Scientist: The target is the HTH arsR-type domain-containing protein from Kocuria palustris: MAYMMRVPSQPSAVHEAAQLLGNTLRLAILNLLREGPFSRAYAADRLGVNESNLSRQLSILTEHDLVTAEMMPGRGRPMLYAINEEAVETMLTLVGNYVRGLPLDRD

The starting nanobody, numbered sequentially, is: EVQLVESGGGLVQPGGSLRLSCVGSGREFLLRTKGWYRQAPGQEPEFLARIGRSGRITYADSVKGRFTISRDLAKSTVYLQMDYLKPEDTAVYYCNAWDPSRGLSAWGQGTQVTVSS

Modelled complex:
């Protein structure tokens, strides 16, 4: 994940959210995976990007629990990906509260 | 917990039809988004169709006009009607019950569909 300037007074959770949400491909993946679960190949085709370009961003989203990865039954145990709506909503609410000067744990 | 059992697969000639059924258990089955996927040997899995809790339906472009998803909530069952079958439709077909709020699914064990003359 590309470096973003650390603002000393900003909560680390807000910094992390800015890093995760500050990428156009990651936002497009989250939007598409509201329709999931989908394979990496299907998602790449839908977004018009190469599988390799998609794979790195999927790994970042999965590592931070914004996307889930699960094995489909069957030969080869293929991975399918889907949005974690609760995690994404929590992160969006956190950022929105911070920008508006509201308590970060409001709700 | 949600458990799913597919049935209705088999051998069919090109141009034929099959109807797959997926019976779900547990209260959450009725609330989840239901869908059908398939995997042919050596291929990536393919999304086919989805019916949401509200009844909203989505199809993959590859099967629009040939496949129809439907449900019978009283029987806790979702169906995939497959018409004008082609050899390319040969695959194991899987039923899925997906909870987007947590991004987790329940899957059936799959049912084999073989389209061959």
């Amino acid at each position: 994940m590309a470096y973003m300037m650390r603002v000393p007074s900003q909560p680390s959770a807000v910094h992390e959210a800015a890093q995760l949400l500050g990428n156009t491909l990651r936002l497009a993946i989250l939007n598409l995976l509201r329709e999931g679960p989908f394979s990496r190949a299907y998602a790449a085709d839908r977004l018009g990007v190469n599988e390799s370009n998609l794979s790195r961003q999927l790994s970042i989203l999965t590592e931070h629990d914004l996307v889930t990865a699960e094995m489909m039954p069957g030969r080869g145990r293929p991975m399918l990906y889907a949005i974690n709506e609760e995690a994404v909503e929590t992160m969006l609410t956190l950022v929105g509260n911070y920008v508006r000067g509201l308590p970060l744990d409001r709700d | 917990e949600v458990q799913l059992v597919e049935s209705g697969g088999g051998l069919v000639q090109p141009g034929g039809s099959l109807r797959l059924s997926c019976v779900g258990s547990g209260r959450e089955f009725l609330l989840r988004t239901k869908g059908w996927y398939r995997q042919a040997p050596g291929q990536e899995p393919e999304f086919l169709a989805r019916i949401g809790r509200s009844g909203r339906i989505t199809y993959a472009d590859s099967v629009k006009g040939r496949f129809t998803i439907s449900r019978d909530l009283a029987k806790s069952t979702v169906y995939l009607q497959m018409d004008y079958l082609k050899p390319e439709d040969t695959a194991v077909y899987y039923c899925n019950a997906w909870d987007p709020s947590r991004g987790l699914s329940a899957w059936g064990q799959g049912t084999q569909v073989t389209v061959s003359s």

Colleague: Every structure and binding effect here is predicted, not measured.

Scientist: What does R50V+N96S+R102E+S105Y do to the binder?

Colleague: R50 hydrogen-bonds to the backbone of target E35, and S105 to target E70, while binder N96 and R102 only graze the surface. The variant ranks far lower, with no reliable placement. Removing arginines and adding a glutamate probably suits this acidic site poorly.

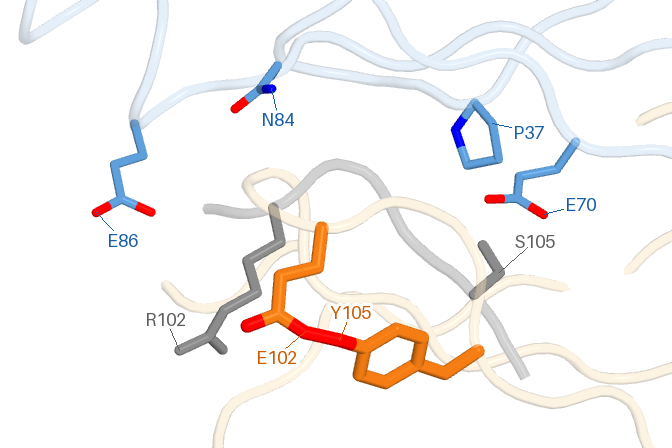
Binder S105Y+R102E near target E70 and E86, with old side chains gray, new ones orange and target residues blue. In every panel, a dashed line is a polar contact in that particular model; a bond that most other predictions lack is treated as absent in the text.

Scientist: And N96I+S105H?

Colleague: N96 brushes target P37, and S105 bonds to target E70. This pair is predicted to bind much more weakly, and its position is uncertain. Histidine may not reproduce serine's hydrogen bond, though either substitution could be responsible.

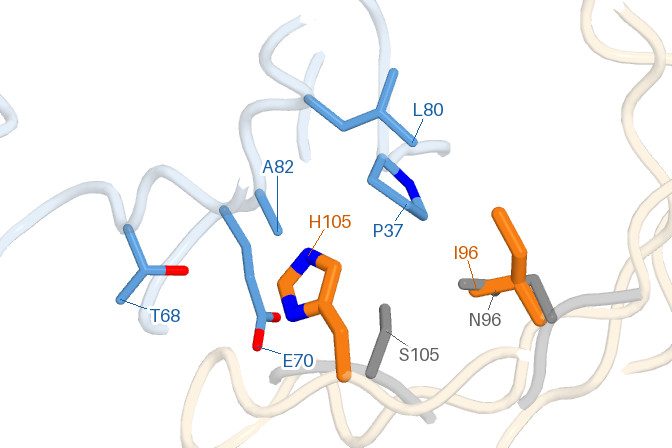
Binder S105H+N96I beside target P37 and E70.

Scientist: What about R50T+W98S+G103M+S105A?

Colleague: Besides the bonding residues R50 and S105, this replaces W98, which lies against target R34 through P37 and A82, and G103, whose backbone bonds to target T68. It is expected to hurt greatly. No dependable complex emerges, but losing the aromatic ring plausibly leaves a gap.

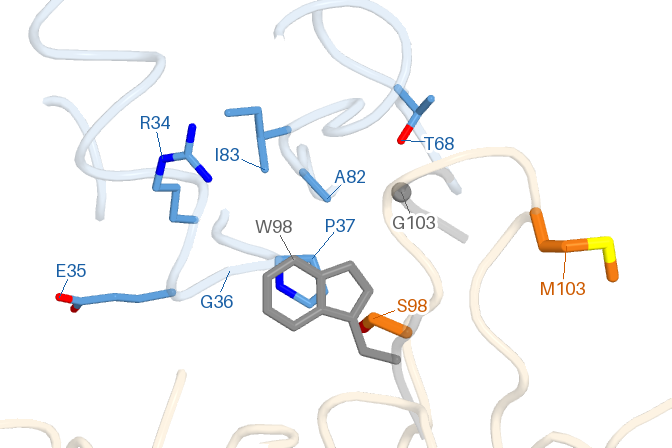
Binder W98S+G103M with target P37, T68 and A82.

Scientist: How does R102K+S105K fare?

Colleague: R102 lightly touches target T68, I83, N84 and E86, while S105 holds target E70. The variant ranks far lower and has no clear binding arrangement. It adds positive charge, so charge alone seems insufficient here.

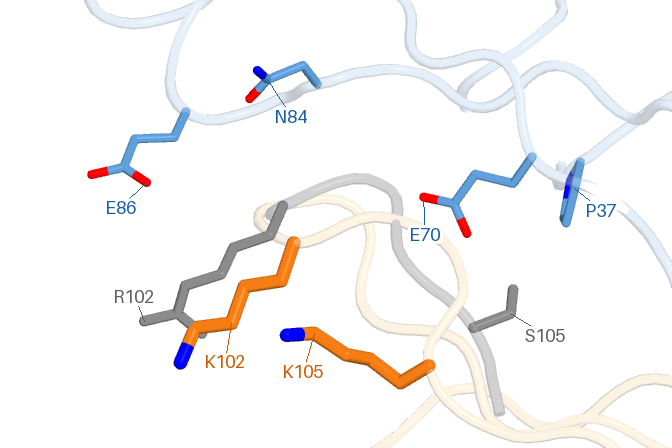
Binder S105K+R102K near target E70 and E86.

Scientist: What happens with G103Y+L104R, both in CDR3?

Colleague: G103 bonds to target T68, and L104 skims target E70. The ranking is about level, so the starting design stays the running best. Tyrosine rests against target T68 without the bond, and arginine still only skims E70. Binder S101 loses its backbone bonds to target E85 and E86, perhaps offsetting the added packing.

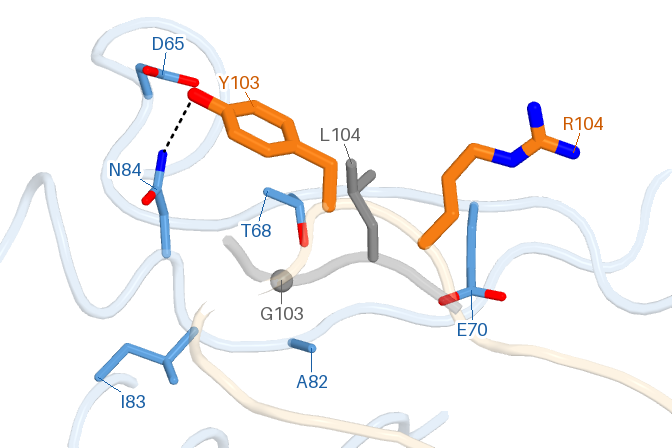
Binder G103Y+L104R with target T68 and E70.

Scientist: And G103K+S105Y?

Colleague: The original residues bond to target T68 and E70, respectively. Replacing them is predicted to weaken binding. Lysine forms a salt bridge with target E86, and tyrosine lies against target P37, E70 and A82. Those gains apparently cannot repay the loss of serine's side-chain bond, the bond to T68, and binder S101's backbone bond to target E85.

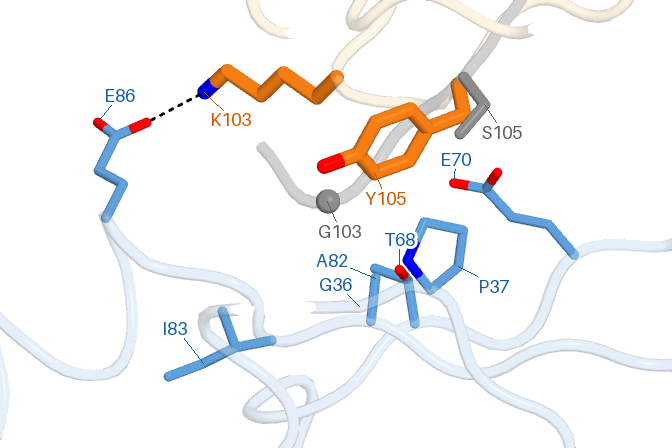
Binder S105Y+G103K among target P37, T68, E70 and E86.

Scientist: What does W98F+S101R do?

Colleague: W98 covers target R34 through P37 and A82, and S101 pairs with the backbone of target E85 and E86. The variant is predicted to bind more tightly and becomes the running best. Phenylalanine keeps that packing except at R34, and arginine preserves the backbone bonds. Binder N96 now packs against target P37, and binder G103 gains a backbone bond to target I83. The smaller ring may let the loop settle, or arginine may complement the nearby glutamates; their effects cannot be separated.

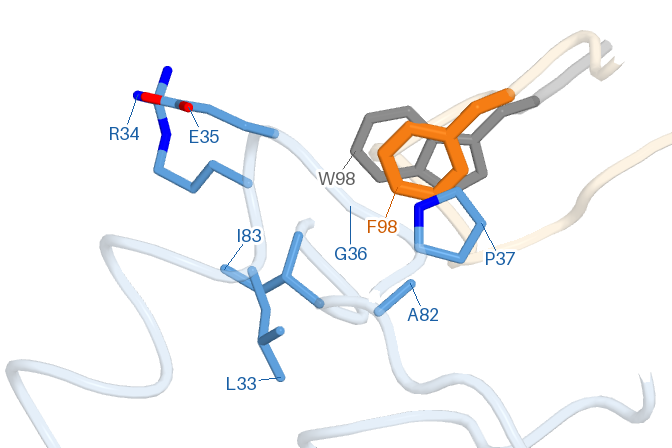
Binder W98F against target G36, P37 and A82.

Scientist: Building on that, what about N96M+F98L+P100N+S105Y?

Colleague: N96 and F98 meet target P37, P100 packs and bonds with target E85, and S105 bonds to target E70. This is expected to be a far weaker binder. It has no trustworthy placement, possibly because several CDR3 supports change together.

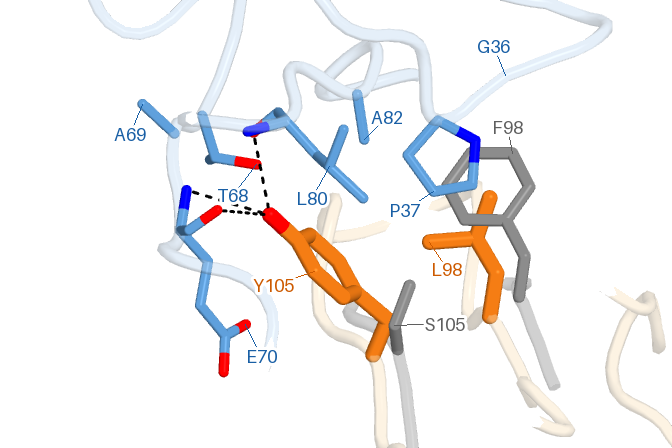
Binder S105Y+F98L near target P37, E70 and A82.

Scientist: And L30R+T58N?

Colleague: Neither L30 in CDR1 nor T58 in CDR2 has lasting contact with the target. Predicted binding is essentially unchanged, and the pair is not kept. The replacements also stay clear, which probably explains the indifference.

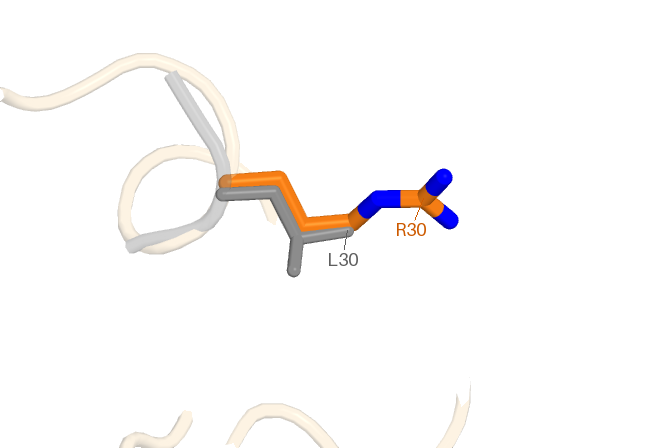
Binder L30R, with no target residue near enough to draw.

Scientist: How about F29Y+F98L?

Colleague: F29 makes no steady contact, whereas F98 covers target E35, G36, P37 and A82. The variant ranks lower. Tyrosine stays off the target, and leucine no longer reaches E35. A flat ring likely fits this patch better, although F29Y could contribute.

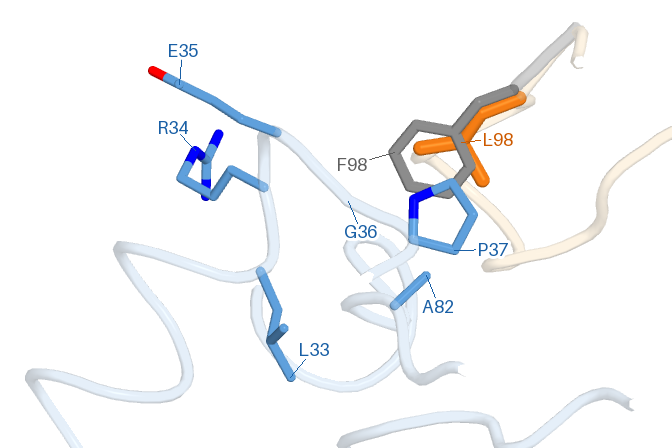
Binder F98L beside target E35, G36, P37 and A82.

Scientist: What comes of T33S+K34I+T58N+L104T?

Colleague: Of these binder residues, only L104 touches the target, faintly, at E70. The combination is predicted to strengthen binding and becomes the running best. T104 still grazes target E70, and N58 brushes target E35. Binder R50 loses its packing against target E35 but gains a bond to the G36 backbone. These small shifts do not clearly explain the gain.

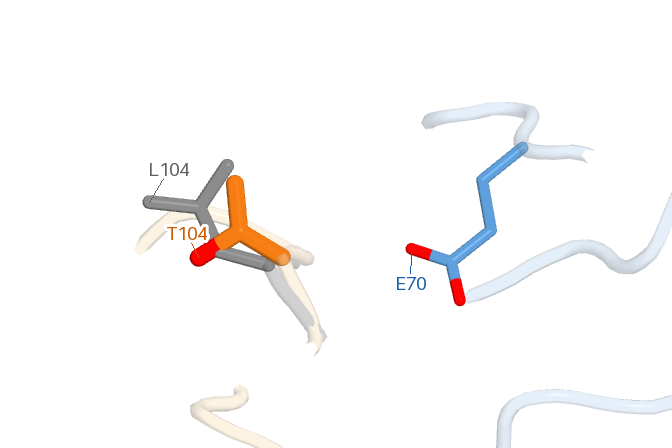
Binder L104T next to target E70.

Scientist: From there, what does R50Y+R56Y+F98Y+R102L do?

Colleague: In the running best, R50 bonds to the backbone of target E35 and G36, and F98 covers target G36, P37 and A82. R56 and R102 form salt bridges with target E35 and E86, respectively. The variant ranks far lower. Binder Y98 gains bonds to the backbone of target L33 and I83, but Y50 and L102 merely pack, and Y56 disengages. Losing the arginines' charge and bonds probably dominates.

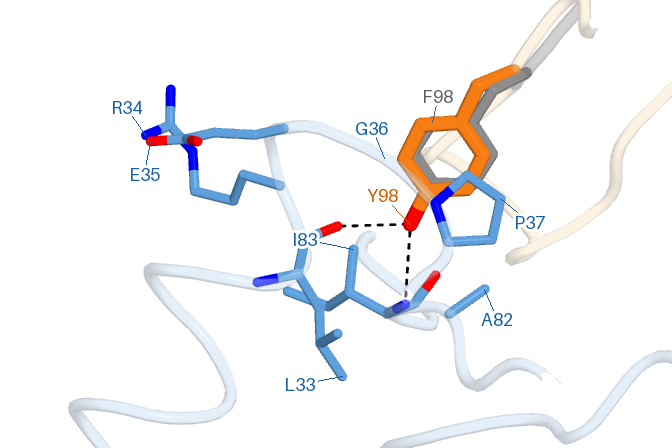
Binder F98Y with target L33, P37 and I83.

Scientist: And R50G+R102Y+G103R+S105L?

Colleague: All make polar contacts: R50 with target E35 and G36, R102 with target E86, G103 with target T68 and I83, and S105 with target E70. The substitutions are expected to hurt severely. No convincing complex is modelled, perhaps because too much of that network is disturbed.

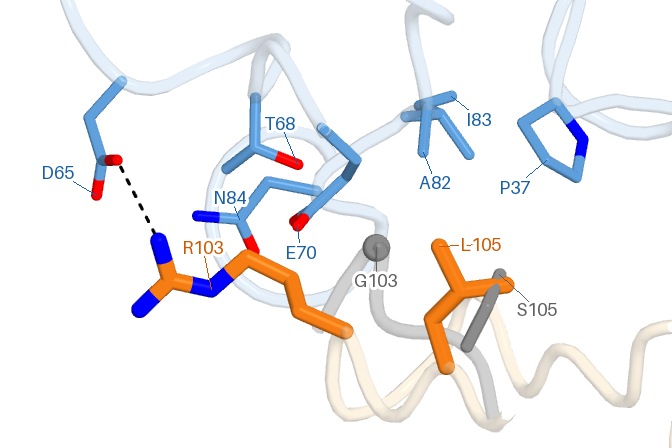
Binder G103R+S105L near target T68, E70 and I83.

Scientist: What about R53G+R102H+G103M+S105G?

Colleague: R53 and R102 form salt bridges with target E85 and E86, while G103 and S105 make the bonds just described. Predicted binding is much weaker. Both bridges vanish, as does binder R101's backbone pairing. Methionine packs against target T68 and N84 but loses the I83 bond, and G105 holds target E70 by backbone alone. The grip on the glutamates seems to loosen.

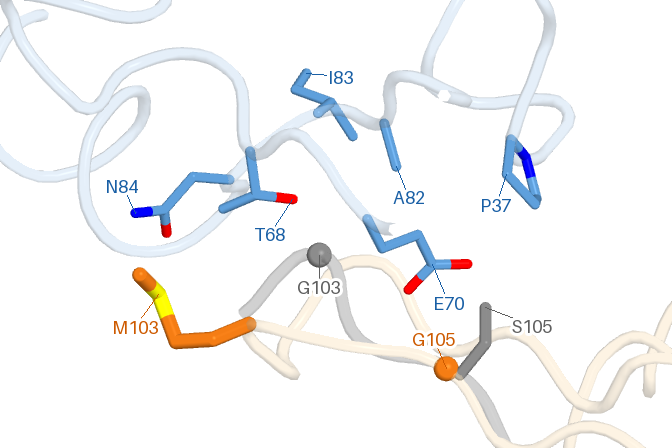
Binder G103M+S105G with target T68, E70 and N84.

Scientist: How does R50K+R56K+R101Y+R102T compare?

Colleague: R50 and R101 bond to the target's backbone, while R56 and R102 pair with target E35 and E86. It is expected to be a weaker binder. Binder K50 and Y101 retain their bonds, but K56 and T102 form no bridges, and G103 loses its bond to target I83. The missing bridges are a likely cause; lysine may lack the reach at position 56.

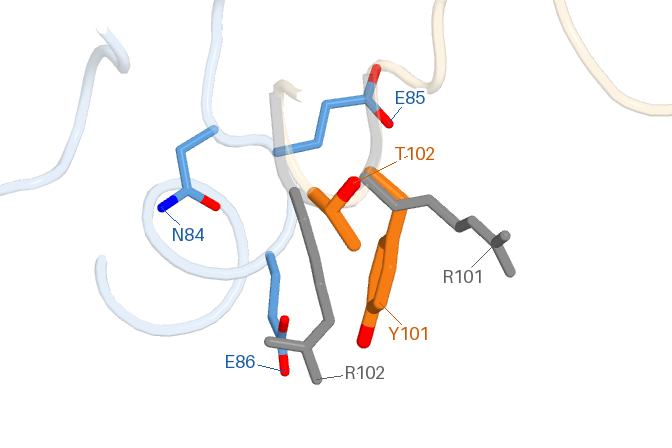
Binder R101Y+R102T beside target N84, E85 and E86.

Scientist: And P100T+R101P?

Colleague: Both residues bond to the backbone of target E85, and R101 also to that of E86. The variant ranks lower. Threonine keeps its position's contacts, but P101 loses the E85 bond, and binder G103 its bond to target I83. Proline has no backbone NH to donate, which plausibly disrupts the pairing.

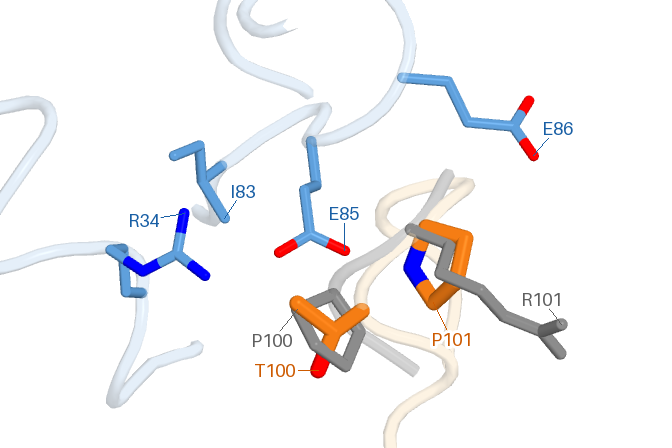
Binder R101P+P100T near target I83, E85 and E86.

Scientist: Which design ranks highest overall?

Colleague: The one carrying T33S+K34I+T58N+W98F+S101R+L104T. It ranks far higher than the start and has a confidently predicted interface: EVQLVESGGGLVQPGGSLRLSCVGSGREFLLRSIGWYRQAPGQEPEFLARIGRSGRINYADSVKGRFTISRDLAKSTVYLQMDYLKPEDTAVYYCNAFDPRRGTSAWGQGTQVTVSS

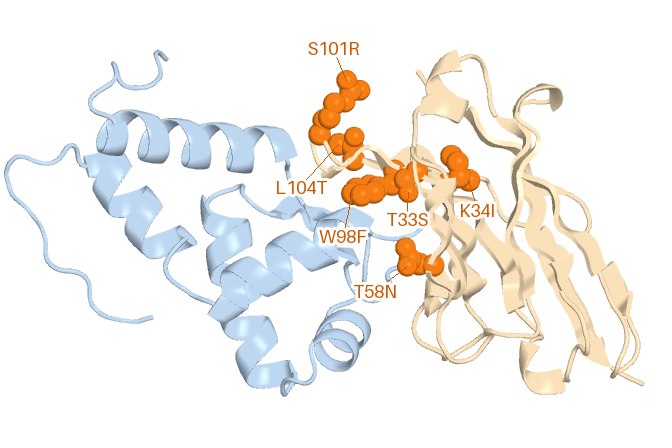
The whole final complex, with the target pale blue, the binder pale orange and side chains that differ from the start as orange spheres.

Scientist: What does this target want from a binder?

Colleague: The predictions favor nonpolar packing alongside well-placed positive charge. Binder framework residues Y37, P45, F47, Y94 and W107, never varied here, cover a target surface that includes P37, F38, M72, P73 and L80. At binder position 98, phenylalanine appears to suit target G36, P37 and A82. Arginines at 53, 56 and 102 pair with target E85, E35 and E86, respectively, while binder R50 donates bonds to the target's backbone.

In CDR3, they favor keeping the backbone bonds of P100, R101 and G103, and a small hydroxyl side chain at 105 for target E70. They argue against stripping away the arginines, losing the ring at 98, putting proline at 101 or replacing S105, though each lesson is inferred from substitutions made in combination.